# A minibinder for a Paenibacillus peptide ABC transporter substrate-binding protein

The target is a Paenibacillus protein annotated as a peptide ABC transporter substrate-binding protein. The binder is a 66-residue miniprotein that faces it with β-strands.

Target sequence: MGTSVVEALEQLKMTGVRMTPQRHAILTYLMDAMTHPTADEIHKSLSPQFPSMSVATIYNNLRLFVEAGLVRELTYGDDSSRFDADLSDHYHAICKSCGTIVDFEHPPLLEVERVASKETGFVVEGHRMEIYGLCGECSTAGNTH

Starting binder: QLRETVRDDDGEWILELRVAREEPDEILFRARYYDADTGRLVQDPEMRLRLRNGRWRLVGTSYAAQ

Structure prediction before any mutation:
């Protein structure tokens, strides 16, 4: 077995979140959908597979994922928490007119974290960044004609 | 290949891991979870890990092809 594989397995175990079938299902749902569901929406989608799994169980697993850095909790100032798999390099653009949220890919802004660490003395654990503006549909709705 | 017991409040499973792809900065594992009591296959996800800042991180999960 290669040293990279052994190291990867050891580091996965050190996250403190043991991956179980239910936890895989929740995380896979978040990864596959590439949407920003609430705990209730996740519960509705997974109930056929896991009929005894409550909304409370889903929320508790989401909290574990957030603490482990696998999931990010999103609040856009108006609604209940939404959740996003924080496993891929992407960010969100929010239309200020219609409220649509669109993902876009970009490497993590690690230089921002480095600067923040230096300036504040924080042990930085992450960041959140969002782009605001008008989506294509809303921007064309305001044309000069 | 690795085989181990996984246990929590929700149950107990035998996890079987194999390396499906290995690259310098990415490893794809195929996993199979068996119910520890019945031996039935419960789930067969794939897990993608990527090396970032000197640490391996879980960056994706999916199910095996139907």
């Amino acid at each position: 077995m290669g040293t990279s594989v052994v190291e990867a397995l050891e580091q996965l175990k050190m996250t403190g979140v043991r991956m179980t079938p239910q936890r895989h299902a929740i995380l896979t749902y978040l990864m596959d959908a590439m949407t920003h569901p609430t705990a209730d929406e996740i519960h509705k989608s997974l109930s056929p597979q896991f009929p005894s799994m409550s909304v409370a169980t889903i929320y508790n697993n989401l909290r574990l994922f957030v603490e482990a850095g696998l999931v990010r909790e999103l609040t856009y100032g108006d609604d209940s928490s939404r959740f996003d798999a924080d496993l891929s390099d992407h960010y969100h653009a929010i239309c200020k007119s219609c409220g649509t949220i669109v993902d876009f890919e970009h490497p993590p802004l690690l230089e921002v974290e480095r600067v923040a660490s230096k300036e504040t003395g924080f042990v930085v654990e992450g960041h959140r960044m969002e782009i605001y503006g008008l989506c294509g549909e809303c921007s064309t709705a305001g044309n000069t004609h | 290949q690795l085989r181990e017991t996984v246990r929590d409040d929700d149950g107990e499973w035998i996890l079987e891991l194999r390396v499906a792809r290995e690259e310098p900065d990415e490893i794809l594992f195929r996993a199979r979870y068996y119910d520890a009591d019945t031996g039935r296959l419960v789930q067969d996800p794939e897990m993608r890990l990527r090396l970032r800042n000197g640490r391996w991180r879980l960056v994706g999960t999916s199910y095996a092809a139907q």

The site centres on two helical stretches of the target, Ser4 to Met14 and Pro21 to Met31, and the loop between them. Below, target residues are labelled as such, and all others belong to the binder.

All structures and binding effects here are inferred by computation rather than observed. Each step makes substitutions in the template, meaning the best design so far.

## Step 1: W13T and S62Y

Trp13, on strand 2, rests against target Thr20 and Pro21, while Ser62, on strand 5, grazes target Thr28. In the prediction, the variant may well bind as tightly as the template, which stays unchanged.

Thr13 keeps only target Pro21, and Tyr62 reaches target Met31. Packing gained at one position may offset packing lost at the other.

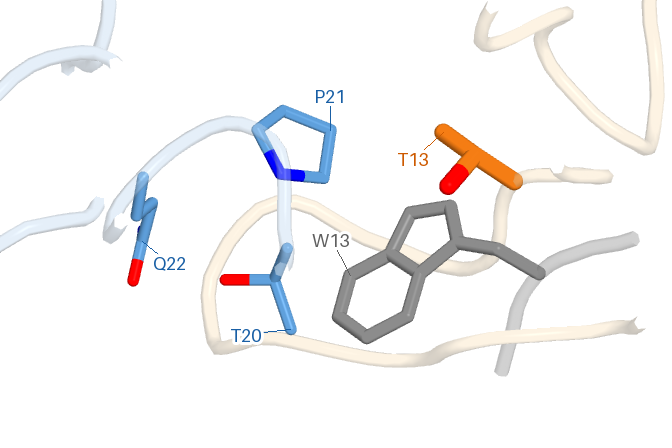
W13T beside target Thr20, Pro21 and Gln22, with the old side chain gray, the new one orange and target residues blue. Only one of the repeated predictions is pictured each time, with dashes for its possible hydrogen bonds; the text follows the consensus of the predictions, so the two can differ.

## Step 2: Q43M and R55W

Gln43, on strand 4, lies against target Pro21 and hydrogen-bonds to its backbone. Arg55, on strand 5, just reaches target Gln11. As modelled, the variant looks like a better binder and becomes the template.

Met43 spans target Pro21 and His24, and Trp55 covers target Gln11 and Met14. Both plausibly bury more nonpolar surface, though their contributions cannot be separated.

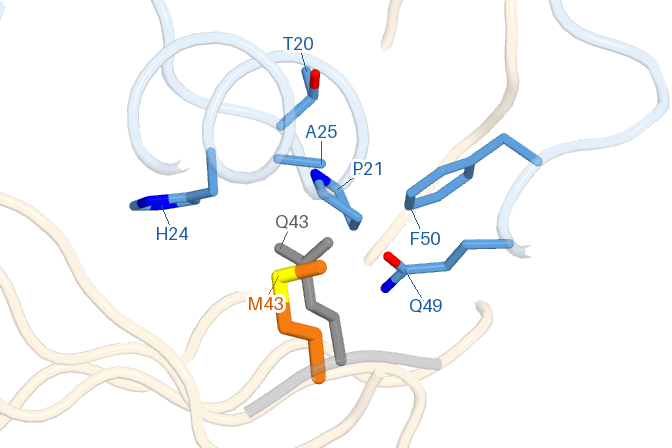
Q43M near target Pro21, His24, Ala25 and Phe50.

## Step 3: V19P and M43L

Val19, on strand 2, contacts target Val5, and Met43 lies across target Pro21 and His24. The pair appears highly detrimental to predicted binding and is discarded.

The variant cannot be placed reliably on the target. Proline lacks the amide hydrogen used in strand pairing and may disrupt the sheet, but Leu43 could also contribute.

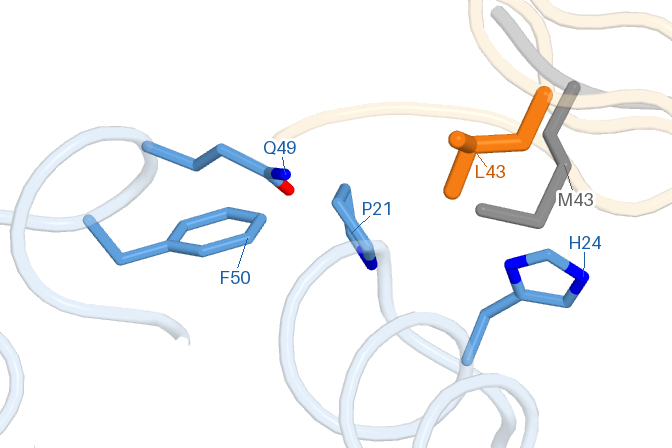
M43L near target Pro21, His24, Gln49 and Phe50.

## Step 4: L2F and S62F

Leu2, on strand 1, sits against target Leu9, and Ser62 skims target Thr28. Built into the template, the two phenylalanines are predicted to loosen binding, so neither is kept.

Each ring makes only glancing contact, and Tyr63 loses its packing with target Ala25 and its hydrogen bond to target Gln49. The added bulk seems to fit poorly.

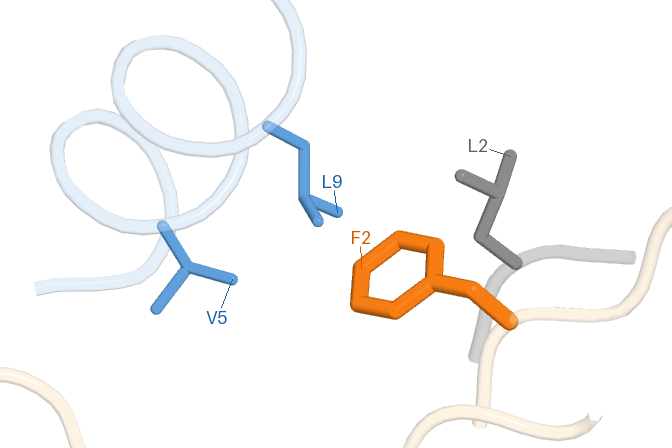
L2F beside target Val5 and Leu9.

## Step 5: L2H and L49E

Leu2 contacts target Leu9, while Leu49, on strand 4, lightly brushes target Ala8 and Leu12. With both replaced, binding is expected to stay level, and the template stands.

His2 hydrogen-bonds to target Lys13, and Glu49 lies against target Ala8. These contacts may compensate for the lost leucine packing.

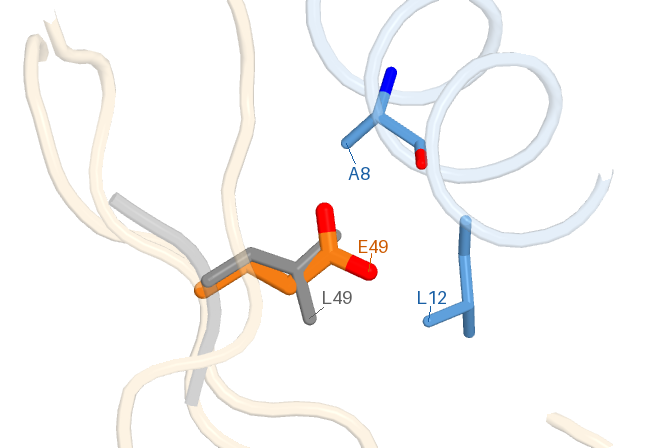
L49E beside target Ala8 and Leu12.

## Step 6: M43F and R52H

Met43 covers target Pro21 and His24, and Arg52, also on strand 4, forms a salt bridge with target Glu113. The modelled variant may well bind as tightly as the template, which is retained.

Phe43 shifts to target His24, Ala25 and Thr28, while His52 exchanges the salt bridge for contact with target Pro108. Gains and losses apparently balance. Tyr63 loses the same contacts as in step 4, so that loss alone may not explain the earlier result.

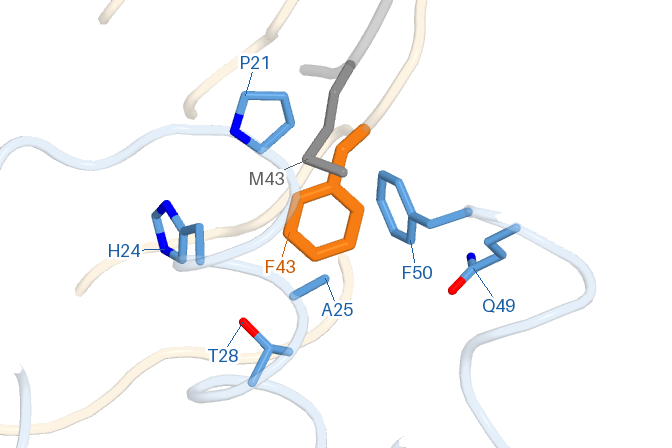
M43F near target Pro21, His24, Ala25 and Thr28.

## Step 7: L51K and T61V

Leu51, on strand 4, has no lasting target contact. Thr61, on strand 5, rests on target Leu27 and Thr28 and hydrogen-bonds with target His24 and Thr28. The variant looks like a better binder in the prediction and becomes the template.

Lys51 forms a salt bridge with target Glu7, which also gains a hydrogen bond from Trp56. Val61 gives up the threonine's hydrogen bonds but extends its packing to target Met31. The charge pair, the nonpolar match or both may be responsible.

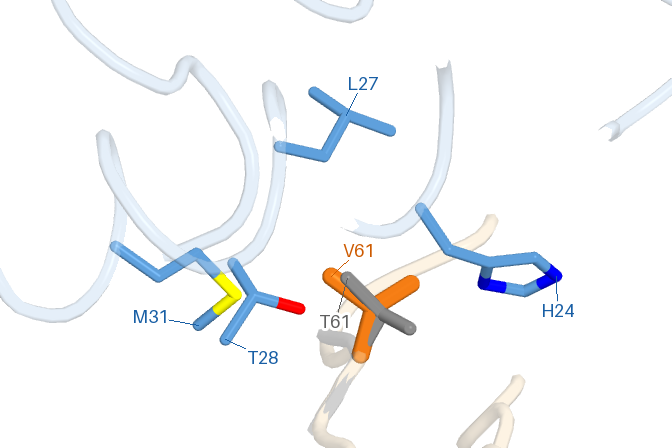
T61V among target His24, Leu27, Thr28 and Met31.

## Step 8: L17F and M43L

Leu17, on strand 2, grazes target Leu9, and Met43 spans target Pro21 and His24. Together the substitutions appear strongly detrimental to computed binding, and the variant is dropped.

Phe17 finds no steady partner, while Leu43 keeps the methionine's neighbours. The salt bridge from Glu4 to target Arg18 disappears, as does the hydrogen bond from Asn53 to target Glu113. These scattered losses suggest a shifted fit but do not readily explain so large a decline.

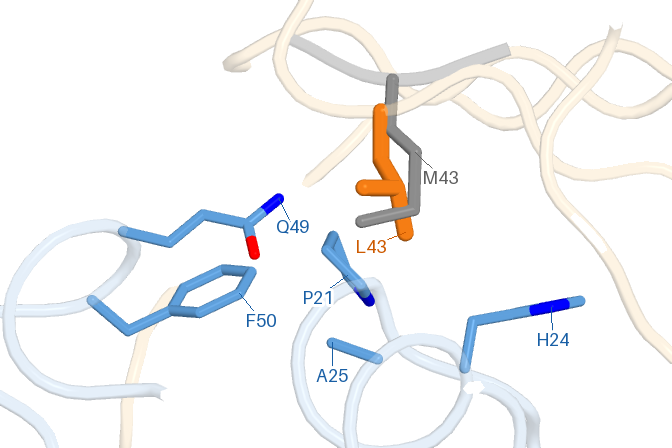
M43L with target Pro21, His24, Ala25 and Phe50.

## Step 9: M43L and L49F

Met43 contacts target Pro21 and His24, and Leu49 now rests on target Ala8. Introduced into the template, the pair weakens predicted binding and is not kept.

Leu43 holds the same partners, Phe49 moves to target Leu12, and hydrogen bonds to target Arg18 and Glu125 are lost. Every variant carrying M43L has fallen behind. Branched leucine may fit here less well than flexible methionine or flat phenylalanine, although it is never tested alone.

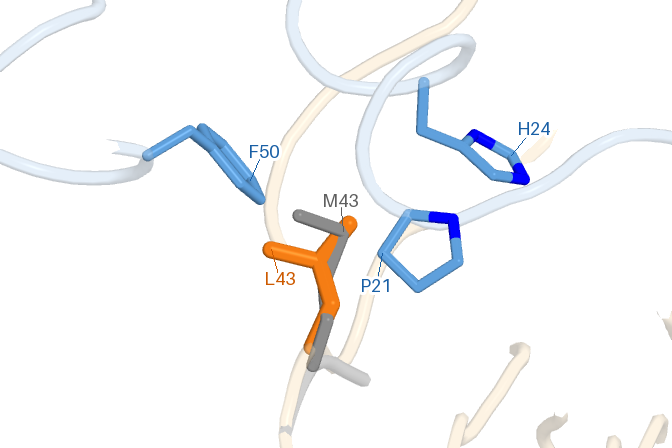
M43L beside target Pro21, His24 and Phe50.

## Step 10: L17F and P45G

Leu17 only brushes target Leu9, and Pro45, on strand 4, lies against target His24. With these substitutions, binding is expected to increase, and the variant becomes the template.

Phe17 settles on target Leu9 and Leu12, Gly45 scarcely reaches target His24, and Val6 and Asp8 engage target Thr20. L17F accompanies a steep decline on the same template in step 8, so its partner matters. Removing a proline from the strand may let the sheet adjust and seat the ring.

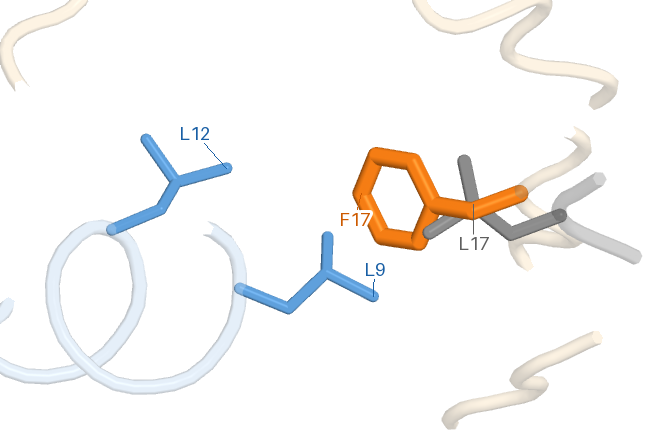
L17F beside target Leu9 and Leu12.

## Step 11: Y33A and S62D

Tyr33, on strand 3, covers target Met19, Thr20, Pro21 and His24 and hydrogen-bonds to that histidine, as does the backbone of Ser62. By prediction, the variant may well bind less tightly than the template, and it is set aside.

Ala33 reaches only target Pro21. Asp62 keeps the backbone bond but brings its negative charge close to target Asp32. Lost aromatic coverage and repulsion are both plausible costs.

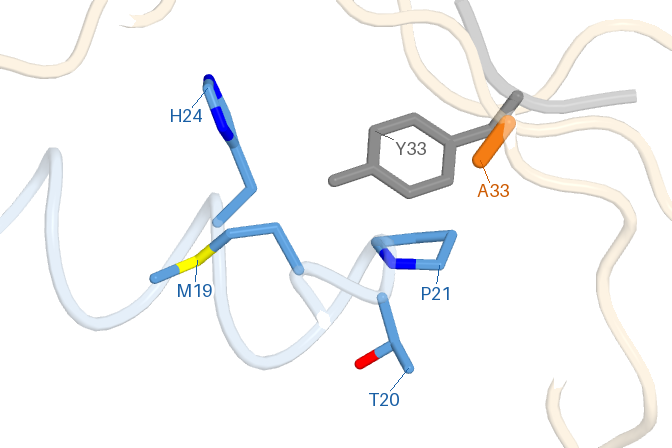
Y33A among target Met19, Thr20, Pro21 and His24.

## Step 12: F17V and Y63W

Phe17 contacts target Leu9 and Leu12. Tyr63, on strand 5, lies along target His24, Ala25 and Thr28 and hydrogen-bonds to target Gln49. The modelled variant looks like a worse binder, so the template stands.

Val17 hardly reaches target Leu9, and Trp63 keeps the packing without the hydrogen bond. Valine is probably too short, and the tyrosine hydroxyl may also be missed.

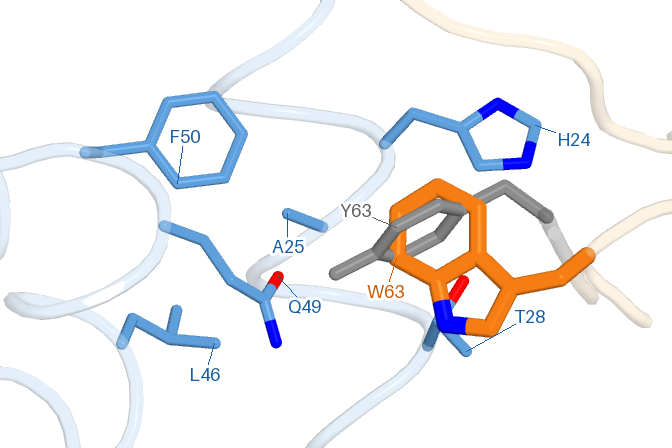
Y63W near target His24, Ala25, Thr28 and Gln49.

## Step 13: D8K and L15K

Asp8, on strand 1, touches and hydrogen-bonds to target Thr20. Leu15, on strand 2, skims target Met19. The lysines appear detrimental to predicted binding and are not adopted.

Lys15 hydrogen-bonds to the backbone of target Met19, but Lys8 lies against the like-charged target Lys13. Repulsion and the loss of hydrogen bonds to target Thr20 and Gln22 probably outweigh the gain.

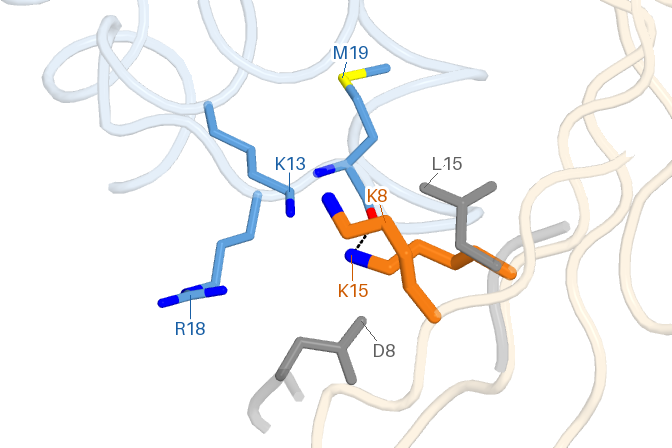
D8K and L15K near target Lys13, Arg18 and Met19, with the old binder laid onto the new pose.

## Step 14: L2K and V61R

Leu2 rests on target Met1 and Leu9, and Val61 on target Leu27 and Thr28. Placed in the template, these substitutions are predicted to loosen binding greatly and are discarded.

Lys2 has no stable contact, and Arg61 leaves the valine's patch for a salt bridge with target Asp32. That ion pair seems a poor exchange for packing at both positions.

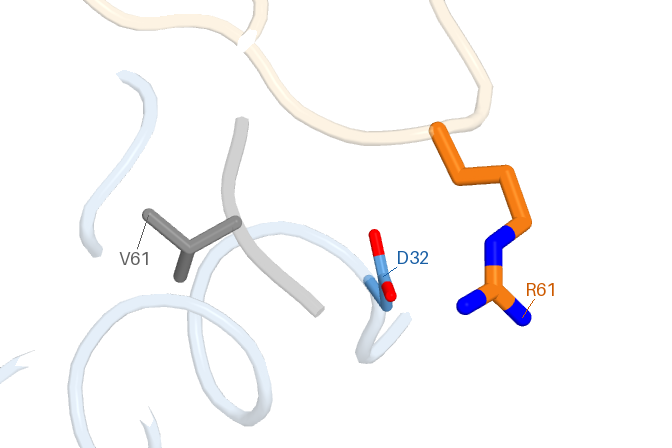
V61R beside target Asp32, with the old binder laid onto the new pose.

## Step 15: W56K and S62L

Trp56, on strand 5, covers target Glu7, Ala8 and Gln11, hydrogen-bonding to the glutamate and, through its backbone, to the glutamine. The Ser62 backbone bonds to target His24. Once both are replaced, binding is expected to fall sharply, and the template is retained.

No dependable binding arrangement emerges. Loss of the broad indole ring is a likely cause, though Leu62 cannot be excluded.

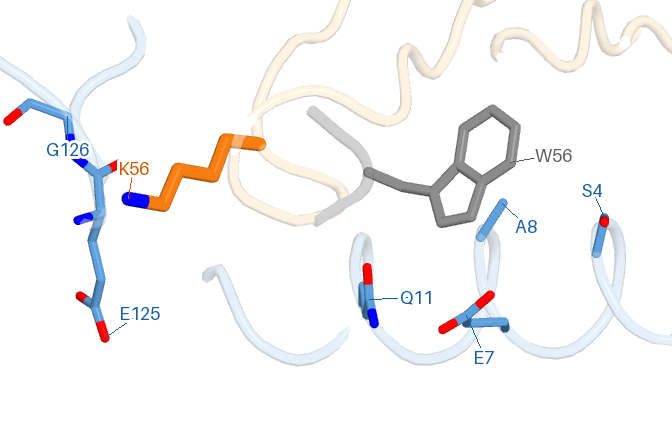
W56K near target Glu7, Ala8 and Gln11, with the variant laid onto the earlier design's pose.

## Step 16: I27M and W56R

Ile27, on strand 3, contacts target Ser4 and Val5, next to where Trp56 covers target Glu7, Ala8 and Gln11. As computed, the variant may well bind less tightly than the template, and it is not kept.

Met27 retains only target Ser4. Arg56 touches target Ala8 and pairs with target Glu7, but Lys51 loses its own bridge to that glutamate. One ion pair apparently just replaces another while packing shrinks.

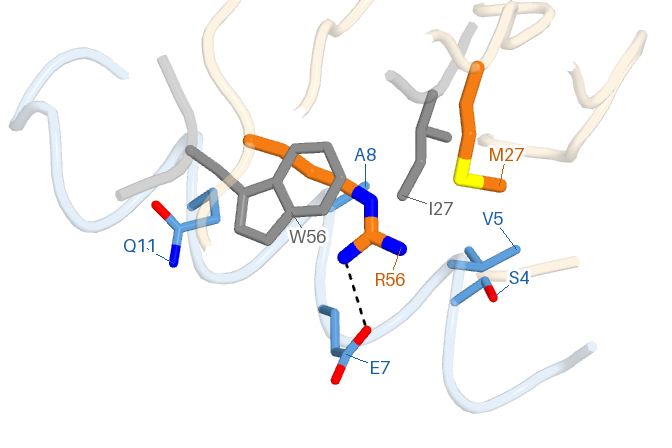
W56R and I27M along target Ser4, Val5, Glu7, Ala8 and Gln11.

## Step 17: M47I and N53Y

Met47, on strand 4, touches target Met19 and His24, and the loop residue Asn53 hydrogen-bonds to target Glu113. In the model, the variant looks like neither a better nor a worse binder, so the template remains.

Ile47 keeps only target His24. Tyr53 preserves the hydrogen bond and adds packing against target Leu110 and Glu113, perhaps making up the difference.

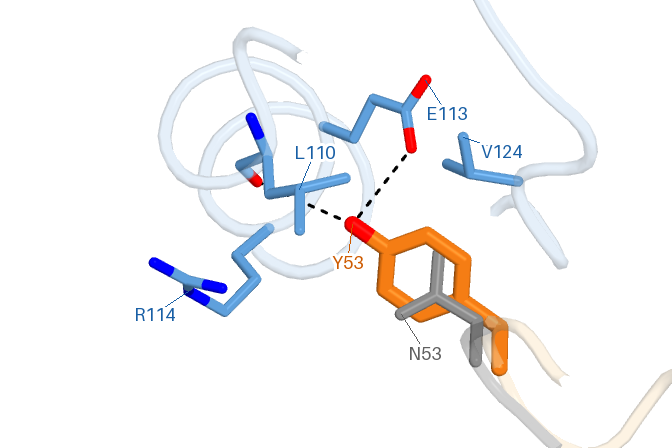
N53Y near target Leu110, Glu113, Arg114 and Val124.

## Step 18: D8I and I27V

Asp8 hydrogen-bonds to target Thr20, and Ile27 sits on target Ser4 and Val5. The pair appears unfavorable for predicted binding and is dropped.

Ile8 lies against target Thr20 and Arg23 without a hydrogen bond, while Val27 keeps its neighbours and adds target Ala8. As in step 13, Val6 loses target Thr20 and Asp10 loses its bond to target Gln22, suggesting that Asp8 helps hold this region in place.

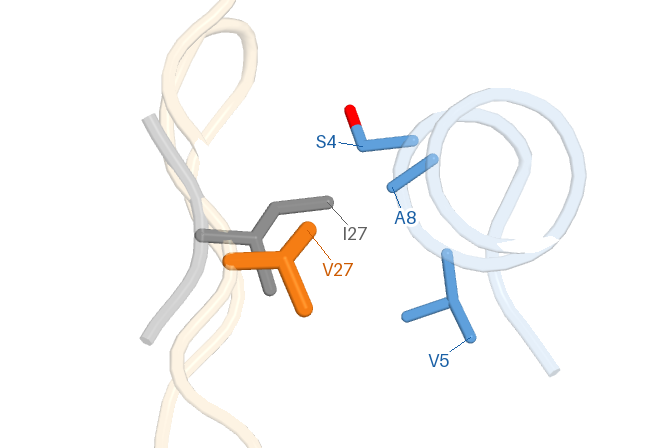
I27V beside target Ser4, Val5 and Ala8.

## The resulting design

The best design is the template from step 10, carrying L17F, Q43M, P45G, L51K, R55W and T61V. It is predicted to bind far better than the starting binder, and its interface is modelled with confidence.

Final binder: QLRETVRDDDGEWILEFRVAREEPDEILFRARYYDADTGRLVMDGEMRLRKRNGWWRLVGVSYAAQ

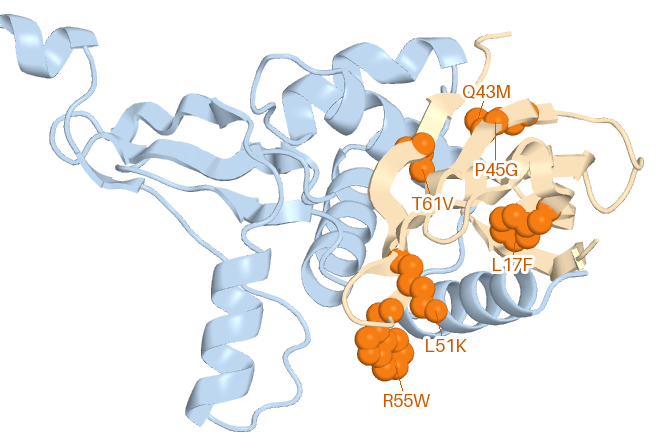
The whole final complex, with the target pale blue, the binder pale orange and side chains that differ from the start as orange spheres.

## What the target wants from a binder

Because the substitutions come in pairs, preferences at single positions are inferences. Along the target's first helix, the predictions favor broad nonpolar coverage. Trp55 and Trp56 cover the stretch from target Glu7 to Met14, Phe17 (adopted with Gly45) meets target Leu9 and Leu12, and Leu2, Val19, Ile27 and Phe29 gather around target Val5 and Leu9. On the second helix, they favor tyrosines at 33 and 63, which both pack and hydrogen-bond, with methionine at 43 and a compact nonpolar residue at 61.

The favored polar residues have specific partners: Asp8 with target Thr20, and Lys51 with target Glu7. Positions 13, 47, 52 and 53 seem more tolerant.

The predictions disfavor shrinking the aromatics at 17 and 33, long cationic side chains at 56 or 61, proline at 19, leucine at 43, and like charges beside target Lys13 or Asp32. They favor a new salt bridge when it adds to the existing packing, and disfavor one that comes at its expense.